# Editing a minibinder against a 2'-phosphotransferase

The target is a 2'-phosphotransferase from Eurotiomycetidae.

Target sequence: MARTGPKDRRKEPSREVAISKALSYILRHAADREGVKIDSQGYANVGELLQWKKLRSLNVTFRDIADAVSSSDKQRFGLLYTPSDSRSQPDPNTTLQSVEEAASRDVATGDHATAQALAASADDTDPSHYLIRARQGHSIKSVEASALLKQLSLSDGALPQTVVHGTYHAAWPKILETGGLKCMSRNHIHFATGPPLSAFLPGGAAGEVRIPSQFKGRERRDGGGGGGGDGGDDRVISGMRFDAQILIYIDLKKALAAGCPFWISENSVVLSEGMEVEGGRHGKVVGTEFFDVVVEVRNGLGVLWEQGSLVQKTPDWMRSAKGPPGKGERRNDGSKAARKTVPPRVNVERDTDYDGLD

Starting binder sequence: SDYFDEERMEEEMEIIRDILREGFSKGGYASEEDIEKEVEEVIELFRDVYEDLFDEGLSEEEILEDLLDYAQFVIELWKEEKANQ

Computed backbone of the complex, before any changes:
């Protein structure tokens, strides 16, 4: 019996969470609709942003914005200092100490600019002198994907050693029919930088598939699907769901050499739009010629693709899989016919009677 | 997380559409025509949001939860706007 206590009743988010959620909404998705100007690099003026009625209703101040940017949690936002007068450079009197301290904590593209802006915010509190953006995940059509991401290049000495796409059984036959991974209506296909293939195939390609404990044990411990947040950094793998059934390992160097572009985000999510294939029938794809190894990890099939070709016939049941279709799907619990006809109710009744956020 | 089900997305959009209609109707006086126009504009945005969240690895159920939260933001803004006329 699903509890009738929906999450909304116990959700009393802190003001900081409400502010961060509102900022993410406007900067990632809704700026155009709400009339907030955002440039092609994803930046909005903080002074103008503070006039957005949702932030006004939360009584958001410039200090609140600076605090949201400086939070060590996830590093969701970037800040840029752009004063308008002739003394716009915040000359901290050659005291670069605060810049150096912030730079040592910021390790991603643009971290220096954010650290500099945060340091300037101690002396210059005029919000119109600052620009803010979300660091990833834009659906705003005017924002260039490359403005928020570092492009990977063969000349980089620090290419990720692992690039892997996690997906489900029903997707594999469709990927083969398409000839690769394809963006649906979005700009990018998402990849994780781990776990390495050896974590699943410790005996090599001929060995048995194993599930690493951090990839499997999370479900047993808490039953909390969707990852454990911060129980240790190895519990969260950005760019891949813990319940993935098929892992597609990419030969990144081969793909880059062929002109297939890849980027990496601040959170180590690897992204690609794919490339045009000759003939142009499917648009951009990350083609199967770039698949190093494909492994099925939940139903005992193991390696599906190796060295540029299928090594197993695709089982017929994969095409019709609606979720994990394994033998445990037909559980012998006594409730087989007692599917309560209580489908997951949309939480429609909460939207009209509660004036709080969230 | 790569398997995008467009039919499932549209089913979730229908759920959101009904919620927006009800919320906008309660938010003040507006014609049915104005309400439907606003609903469809929000739905177009929410399709883009759905796809973004799907590519971030959220399940369809998690996406619906987030979209319901966003719909609440939109309904509150609508109510405030109509109350200030």
């Amino acid at each position: 019996m699903a509890r009738t206590g929906p999450k909304d009743r116990r959700k009393e988010p802190s003001r900081e969470v409400a502010i961060s959620k509102a900022l993410s909404y406007i900067l990632r998705h809704a700026a155009d609709r709400e009339g907030v100007k955002i440039d092609s690099q994803g930046y909005a003026n903080v002074g103008e942003l503070l006039q957005w009625k949702k932030l006004r209703s939360l009584n958001v101040t410039f200090r609140d914005i600076a605090d949201a940017v400086s939070s060590s949690d996830k590093q969701r936002f970037g800040l840029l200092y752009t004063p308008s007068d002739s003394r716009s450079q915040p000359d901290p009197n050659t005291t670069l100490q605060s810049v150096e301290e912030a730079a040592s904590r910021d390790v991603a593209t643009g971290d220096h600019a954010t650290a500099q802006a945060l340091a300037a915010s101690a002396d210059d509190t005029d919000p119109s002198h600052y620009l803010i953006r979300a660091r990833q995940g834009h659906s705003i059509k005017s924002v260039e994907a490359s403005a928020l991401l570092k492009q990977l290049s063969l000349s980089d000495g620090a290419l990720p050693q692992t690039v892997v796409h996690g997906t489900y059984h029903a997707a594999w036959p469709k990927i083969l029919e398409t000839g690769g991974l394809k963006c649906m209506s979005r700009n990018h296909i998402h990849f994780a930088t781990g776990p390495p293939l050896s974590a699943f195939l410790p005996g090599g390609a001929a060995g048995e598939v194993r599930i690493p404990s951090q990839f499997k044990g999370r479900e047993r411990r808490d039953g909390g699907g969707g990852g454990g947040g911060d129980g240790g950094d190895d519990r969260v793998i950005s760019g891949m769901r813990f319940d993935a059934q098929i892992l597609i390992y990419i030969d990144l160097k081969k793909a880059l050499a062929a002109g297939c572009p890849f980027w990496i985000s601040e959170n180590s999510v690897v992204l690609s739009e794919g490339m045009e294939v000759e003939g142009g029938r499917h648009g951009k794809v990350v083609g199967t010629e770039f698949f190093d190894v494909v492994v099925e990890v939940r139903n005992g099939l193991g390696v599906l693709w190796e060295q540029g070709s299928l090594v197993q016939k695709t089982p017929d049941w994969m095409r019709s899989a609606k979720g994990p279709p394994g033998k445990g799907e037909r559980r012998n619990d006594g409730s087989k016919a007692a599917r309560k006809t209580v489908p997951p109710r949309v939480n429609v009744e909460r939207d009209t009677d509660y004036d709080g956020l969230d | 997380s790569d398997y995008f089900d467009e039919e499932r997305m549209e089913e979730e959009m229908e759920i959101i559409r009904d919620i927006l209609r009800e919320g906008f109707s309660k938010g003040g006086y507006a014609s049915e025509e104005d309400i439907e126009k606003e609903v469809e504009e929000v739905i177009e945005l929410f399709r883009d949001v759905y796809e973004d969240l799907f590519d971030e690895g959220l399940s369809e159920e998690e996406i619906l939860e987030d979209l319901l939260d966003y719909a609440q933001f939109v309904i509150e803004l609508w109510k405030e706007e109509k109350a200030n006329q």

None of these binders has been made or tested; every structure and binding effect is a prediction.

## 1. E6Y and L77M

The binder's E6, in helix 1, has no stable contact with the target, while L77, in helix 3, rests against the target's K53. In silico, E6Y with L77M should raise affinity, and this variant becomes the running best.

Y6 also finds no steady partner, but M77 reaches the target's E34, W52, K53 and K54. A flexible methionine plausibly fits this patch of aromatic ring and long side chains better than a branched leucine. However, the edits come together and the binder shifts, so the credit is uncertain.

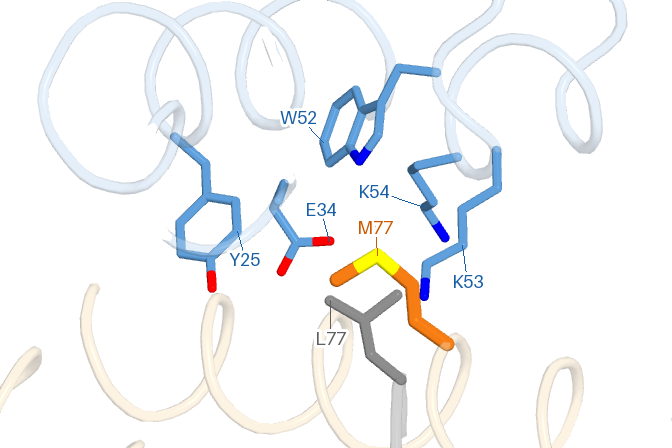
L77M near the target's Y25, E34, W52, K53 and K54, with the old side chain gray, the new one orange and target residues blue. These views use one predicted model apiece and draw its polar contacts as dashes; the text counts only contacts that most of the models share.

## 2. Y6Q and D69E

The binder's Y6 lacks a steady partner, and D69, in helix 3, forms a salt bridge with the target's K21. The predicted effect of Y6Q with D69E is that binding gets weaker, so the running best stands.

Q6 makes no lasting contact, and E69 keeps the bridge while lying against K21. The binder moves, and its F54 loses contact with the target's R241. A longer acid may hold the bridge only by displacing the helix, though losing the tyrosine could matter too.

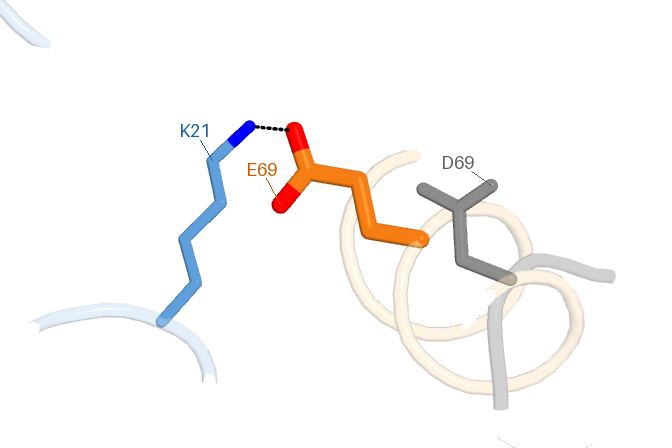
D69E beside the target's K21.

## 3. E62K and M77K

Both positions lie in binder helix 3, where E62 grazes the target's R221 and M77 covers its E34, W52, K53 and K54. Per the model, E62K with M77K probably impairs recognition severely, and the variant is dropped.

No reliable bound arrangement emerges, so new contacts cannot be read. Repulsion is a reasonable inference, since each lysine would bring positive charge toward basic target residues.

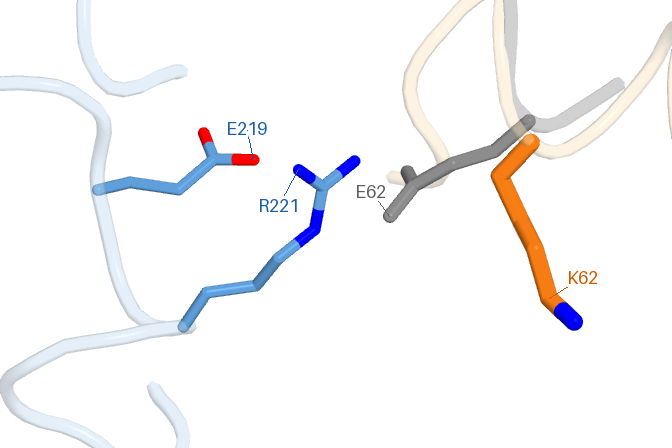
E62K near the target's E219 and R221, with the variant laid onto the earlier design's pose.

## 4. F54H and V74N

The binder's F54, in helix 2, leans on the target's R241, and V74, in helix 3, only brushes the target's Y25 and R33. F54H with V74N is a predicted gain for binding and gives the new running best.

H54 hydrogen-bonds to R241 through both backbone and side chain, and N74 hydrogen-bonds to Y25 and R33. As the binder resettles, its D2 and E61 also meet the target's H165 and K327, respectively. Polar groups probably suit these sites because hydroxyl and guanidinium groups offer hydrogen bonds that the old side chains cannot make.

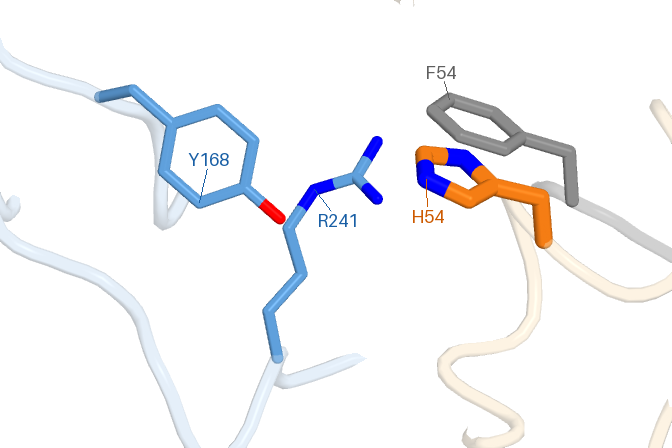
F54H beside the target's Y168 and R241.

## 5. S1D, E56D and E81K

The binder's terminal S1 skims the target's K182 and M184. Its E56 (helix 2) and E81 (helix 3) form salt bridges with the target's R28 and K53, respectively. Note: S1D, E56D and E81K together are expected to leave the complex about as stable, and they are not kept.

In a shifted pose, D1 hydrogen-bonds to the target's T167, D56 pairs with its R76, and K81 has no steady partner. Gains and losses may cancel, or the bridge to K53 may be worth little.

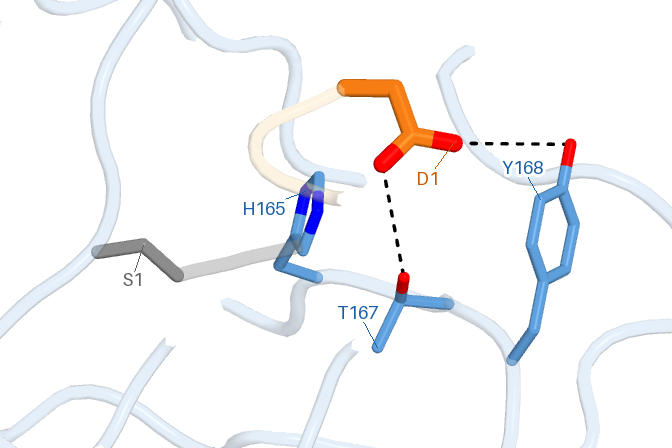
S1D near the target's H165, T167 and Y168, with the old binder laid onto the new pose.

## 6. E14D, H54F and E65Q

The binder's E14 (helix 1) and E65 (helix 3) have no stable contacts, while H54 hydrogen-bonds to the target's R241. In silico, E14D, H54F and E65Q should not alter affinity appreciably, and the running best stays.

D14 and Q65 remain unengaged. F54 keeps the backbone hydrogen bond and lies against R241, so either ring seems acceptable. This hints that V74N mattered more in variant 4, although it is never tested alone.

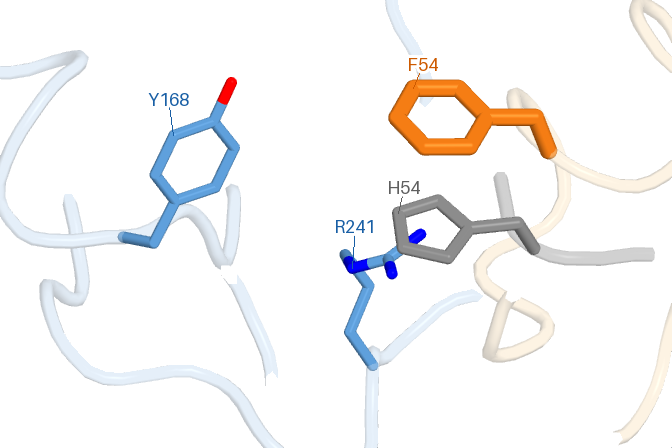
H54F beside the target's Y168 and R241.

## 7. R8K and E10D

In binder helix 1, R8 hydrogen-bonds to the backbone of the target's P324, and E10 has no steady partner. The predicted effect of R8K with E10D is that binding gets neither stronger nor weaker, and neither edit is retained.

Neither new residue holds a contact, and the binder's H54 loses its backbone bond to the target's R241. Both edits preserve charge, and the arginine's hydrogen bond appears dispensable.

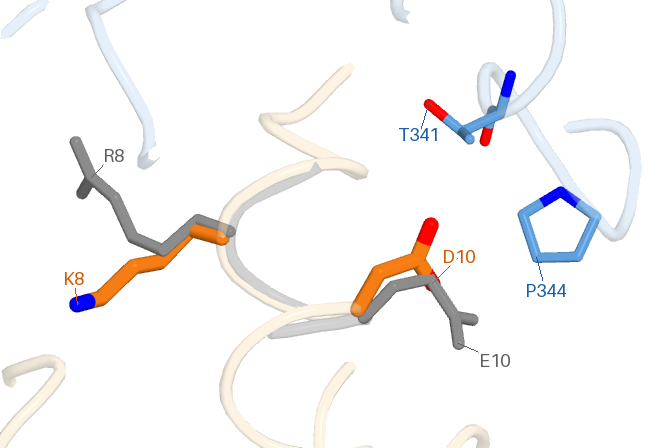
R8K and E10D with the target's T341 and P344, the old binder laid onto the new pose.

## 8. D2N, D52V and D66E

The binder's D2, in the opening loop, hydrogen-bonds to the target's H165. D52, in helix 2, bonds to the backbone of the target's S139, and D66, in helix 3, pairs with the target's K21. Per the model, D2N, D52V and D66E together probably enhance recognition, and all enter the running best.

N2 lightly touches the target's K174 and T178, V52 sits against its G137 and S139, and E66 has no stable contact. The binder's Y6 now meets the target's M184. Valine may be cheaper than a charged aspartate to bury against the target's loop, but no edit is isolated.

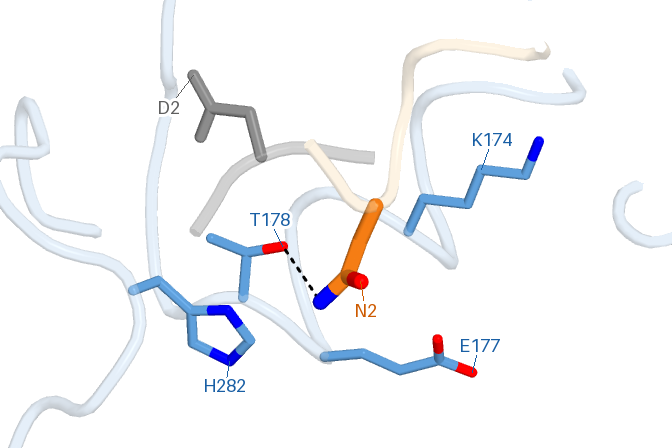
D2N near the target's K174, E177, T178 and H282, with the old binder laid onto the new pose.

## 9. D5S and F73I

The binder's D5, in the opening loop, has no steady contact. F73, in helix 3, lies against the target's K21, A22, Y25 and K54. D5S with F73I is a computed gain for binding and becomes the running best.

S5 stays free, and I73 keeps A22, Y25 and K54 while releasing K21. The binder's N74 loses its bond to the target's R33. A smaller hydrophobic residue may let the helix seat better, but the contacts alone do not explain the gain.

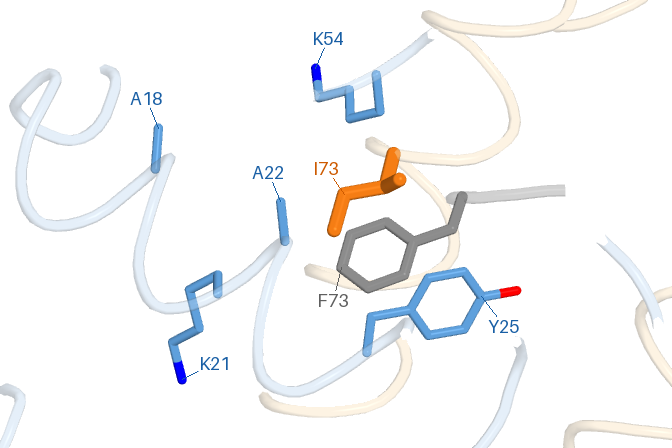
F73I among the target's A18, K21, A22, Y25 and K54.

## 10. Y3V and E41Q

The binder's loop residue Y3 rests on the target's A170 and A171, and E41, in helix 2, forms a salt bridge with the target's R33. Note: Y3V with E41Q is expected to leave the strength of the complex unchanged, so the running best holds.

V3 meets the target's D358 instead, Q41 only grazes R33, and the binder's H54 lets go of the target's R241. These contacts seem individually modest or replaceable.

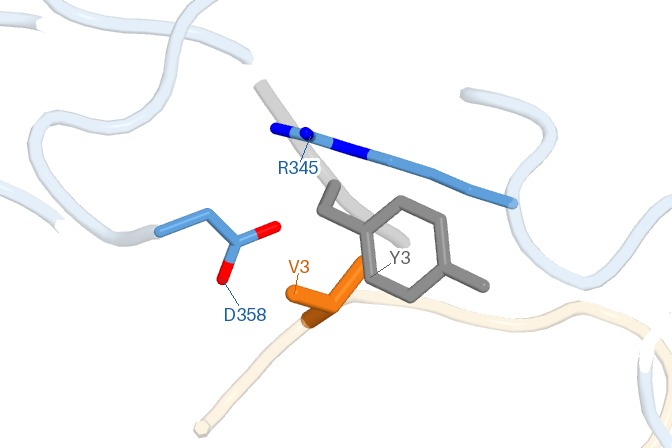
Y3V near the target's R345 and D358, with the old binder laid onto the new pose.

## 11. Y3F and G57W

The binder's Y3 contacts the target's A170 and A171. G57, in the loop after helix 2, skims the target's G239, M240 and R241. In silico, Y3F with G57W should leave affinity about where it is, and both edits are set aside.

F3 has no lasting contact. W57 lies against the target's R241 and L357, while the binder's H54 loses R241. The tryptophan may simply replace one ring on that arginine with another.

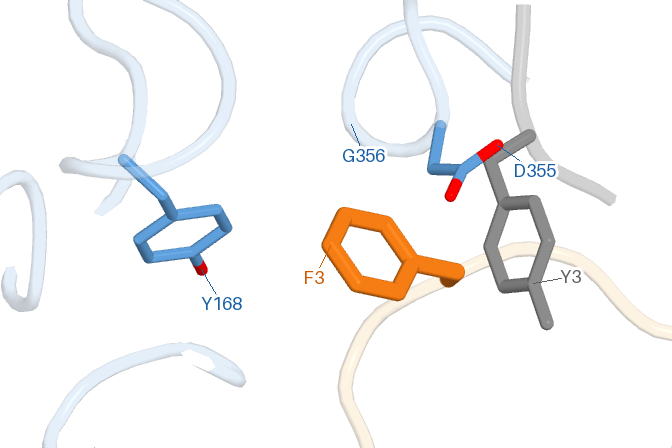
Y3F near the target's Y168, D355 and G356, with the old binder laid onto the new pose.

## 12. E51T, E65R and Y70L

The binder's E51, in helix 2, brushes the target's S185. In helix 3, E65 now pairs with the target's R10, and Y70 covers the target's Y25 and H29. The computed effect of E51T, E65R and Y70L is that binding gets weaker, and the running best is kept.

T51 and R65 have no steady partners, and L70 retains only Y25. The binder's F46 and H54 also lose the target's Y25 and R241, respectively. Thinner aromatic packing and an arginine placed near R10 are both plausible causes.

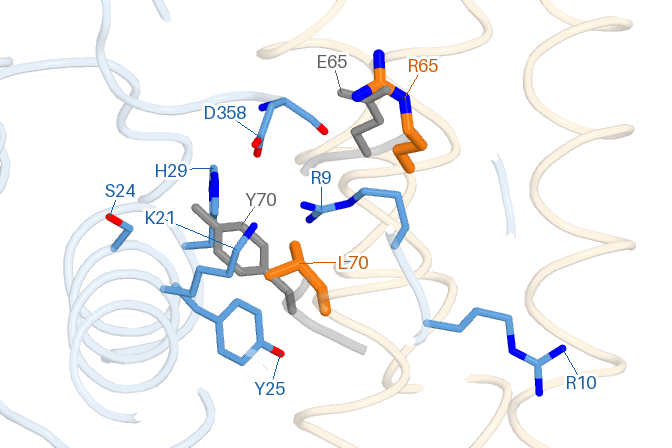
Y70L and E65R with the target's R9, R10, K21, S24, Y25, H29 and D358.

## 13. L45F and E80R

The binder's L45, in helix 2, nestles against the target's Y25, H29 and A30, and E80, in helix 3, touches the target's S57. Per the model, L45F with E80R probably impairs recognition greatly, so the variant is discarded.

F45 keeps those neighbors and adds the target's R33, and R80 still touches S57. The binder shifts: its D55 gains a bridge to the target's R186, but its F46 loses the target's Y25. The larger ring may crowd this site, or R80 may be repelled by nearby target lysines. More contacts need not mean a better fit.

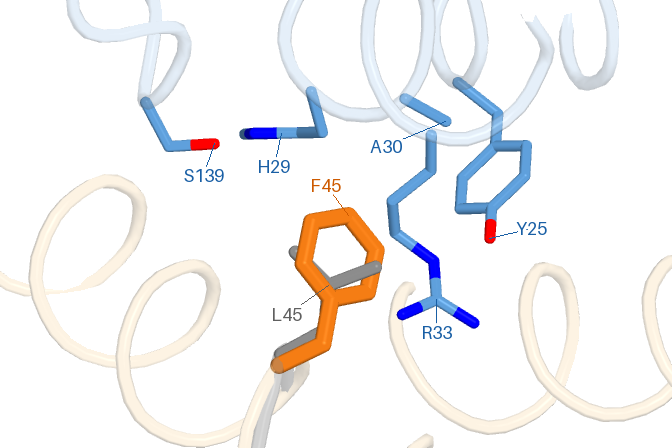
L45F near the target's Y25, H29, A30, R33 and S139, with the old binder laid onto the new pose.

## 14. D48R and E81Q

The binder's D48 (helix 2) and E81 (helix 3) form salt bridges with the target's K141 and K53, respectively. D48R with E81Q is predicted to be binding-neutral and is not carried forward.

R48 grazes the target's S139, Q81 stays loosely near K53, and the binder's V52 gains the target's H29. Both bridges are probably minor, as solvent-exposed ion pairs often are, which agrees with variant 5 for position 81.

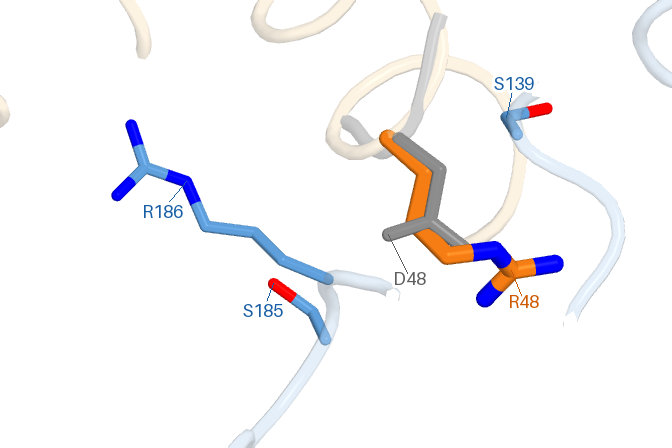
D48R near the target's S139, S185 and R186, with the old binder laid onto the new pose.

## 15. E7P, E66K and L68Y

The binder's E7 (helix 1) and L68 (helix 3) have no stable target contacts, while E66 now pairs with the target's K21. Note: E7P, E66K and L68Y together are expected to weaken the complex severely, and the running best stands.

The model cannot place this variant with confidence. K66 may repel K21, but proline could also disrupt helix 1, and tyrosine could disturb the binder's own packing.

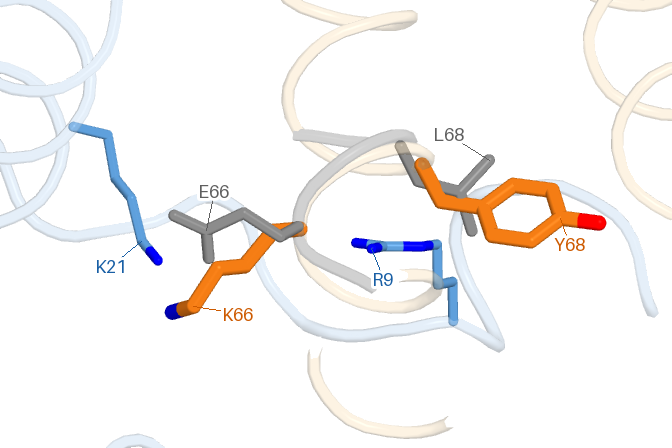
E66K and L68Y with the target's R9 and K21, the variant laid onto the earlier design's pose.

## The resulting design

The overall best is variant 9, which carries D2N, D5S, E6Y, D52V, F54H, D66E, F73I, V74N and L77M. It is predicted to bind far better than the starting design, with a confidently modelled interface.

Final binder sequence: SNYFSYERMEEEMEIIRDILREGFSKGGYASEEDIEKEVEEVIELFRDVYEVLHDEGLSEEEILEELLDYAQINIEMWKEEKANQ

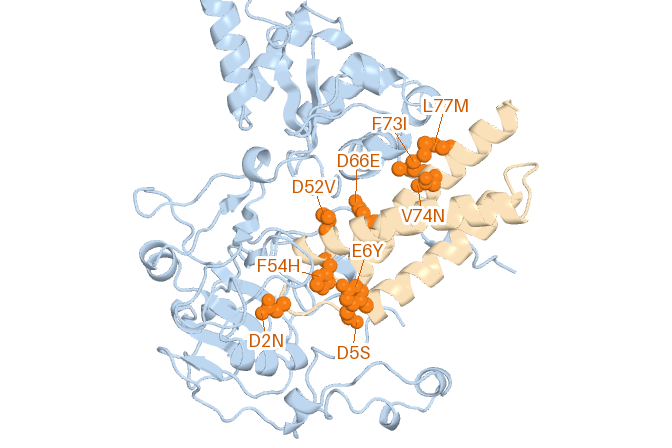
The whole final complex, with the target pale blue, the binder pale orange and side chains that differ from the start as orange spheres.

## What this target wants

The predictions favor well-fitted packing of binder helices 2 and 3 around the target's Y25 and H29. The binder's L45, F46, V49 and Y70 form this center, with compact I73 beside them and N74 hydrogen-bonding to Y25. Flexible M77 suits the target's W52, K53 and K54, and small, nonpolar V52 suits its G137 and S139. Either histidine or phenylalanine serves at binder position 54, against the target's R241.

Around that center, the predictions favor acids facing the target's basic residues, notably the binder's E65 toward R10 and its E66 and D69 toward K21. The bridges from binder positions 41, 48 and 81 appear more expendable, and position 3 tolerates several side chains.

Positive charge at binder positions 62, 65, 66, 77 and 80 is best avoided, since each appears in a variant predicted to bind worse. The same caution covers a bulkier residue at 45, loss of the ring at 70, a longer acid at 69 and proline in helix 1. Because every variant combines edits, these preferences remain inferences.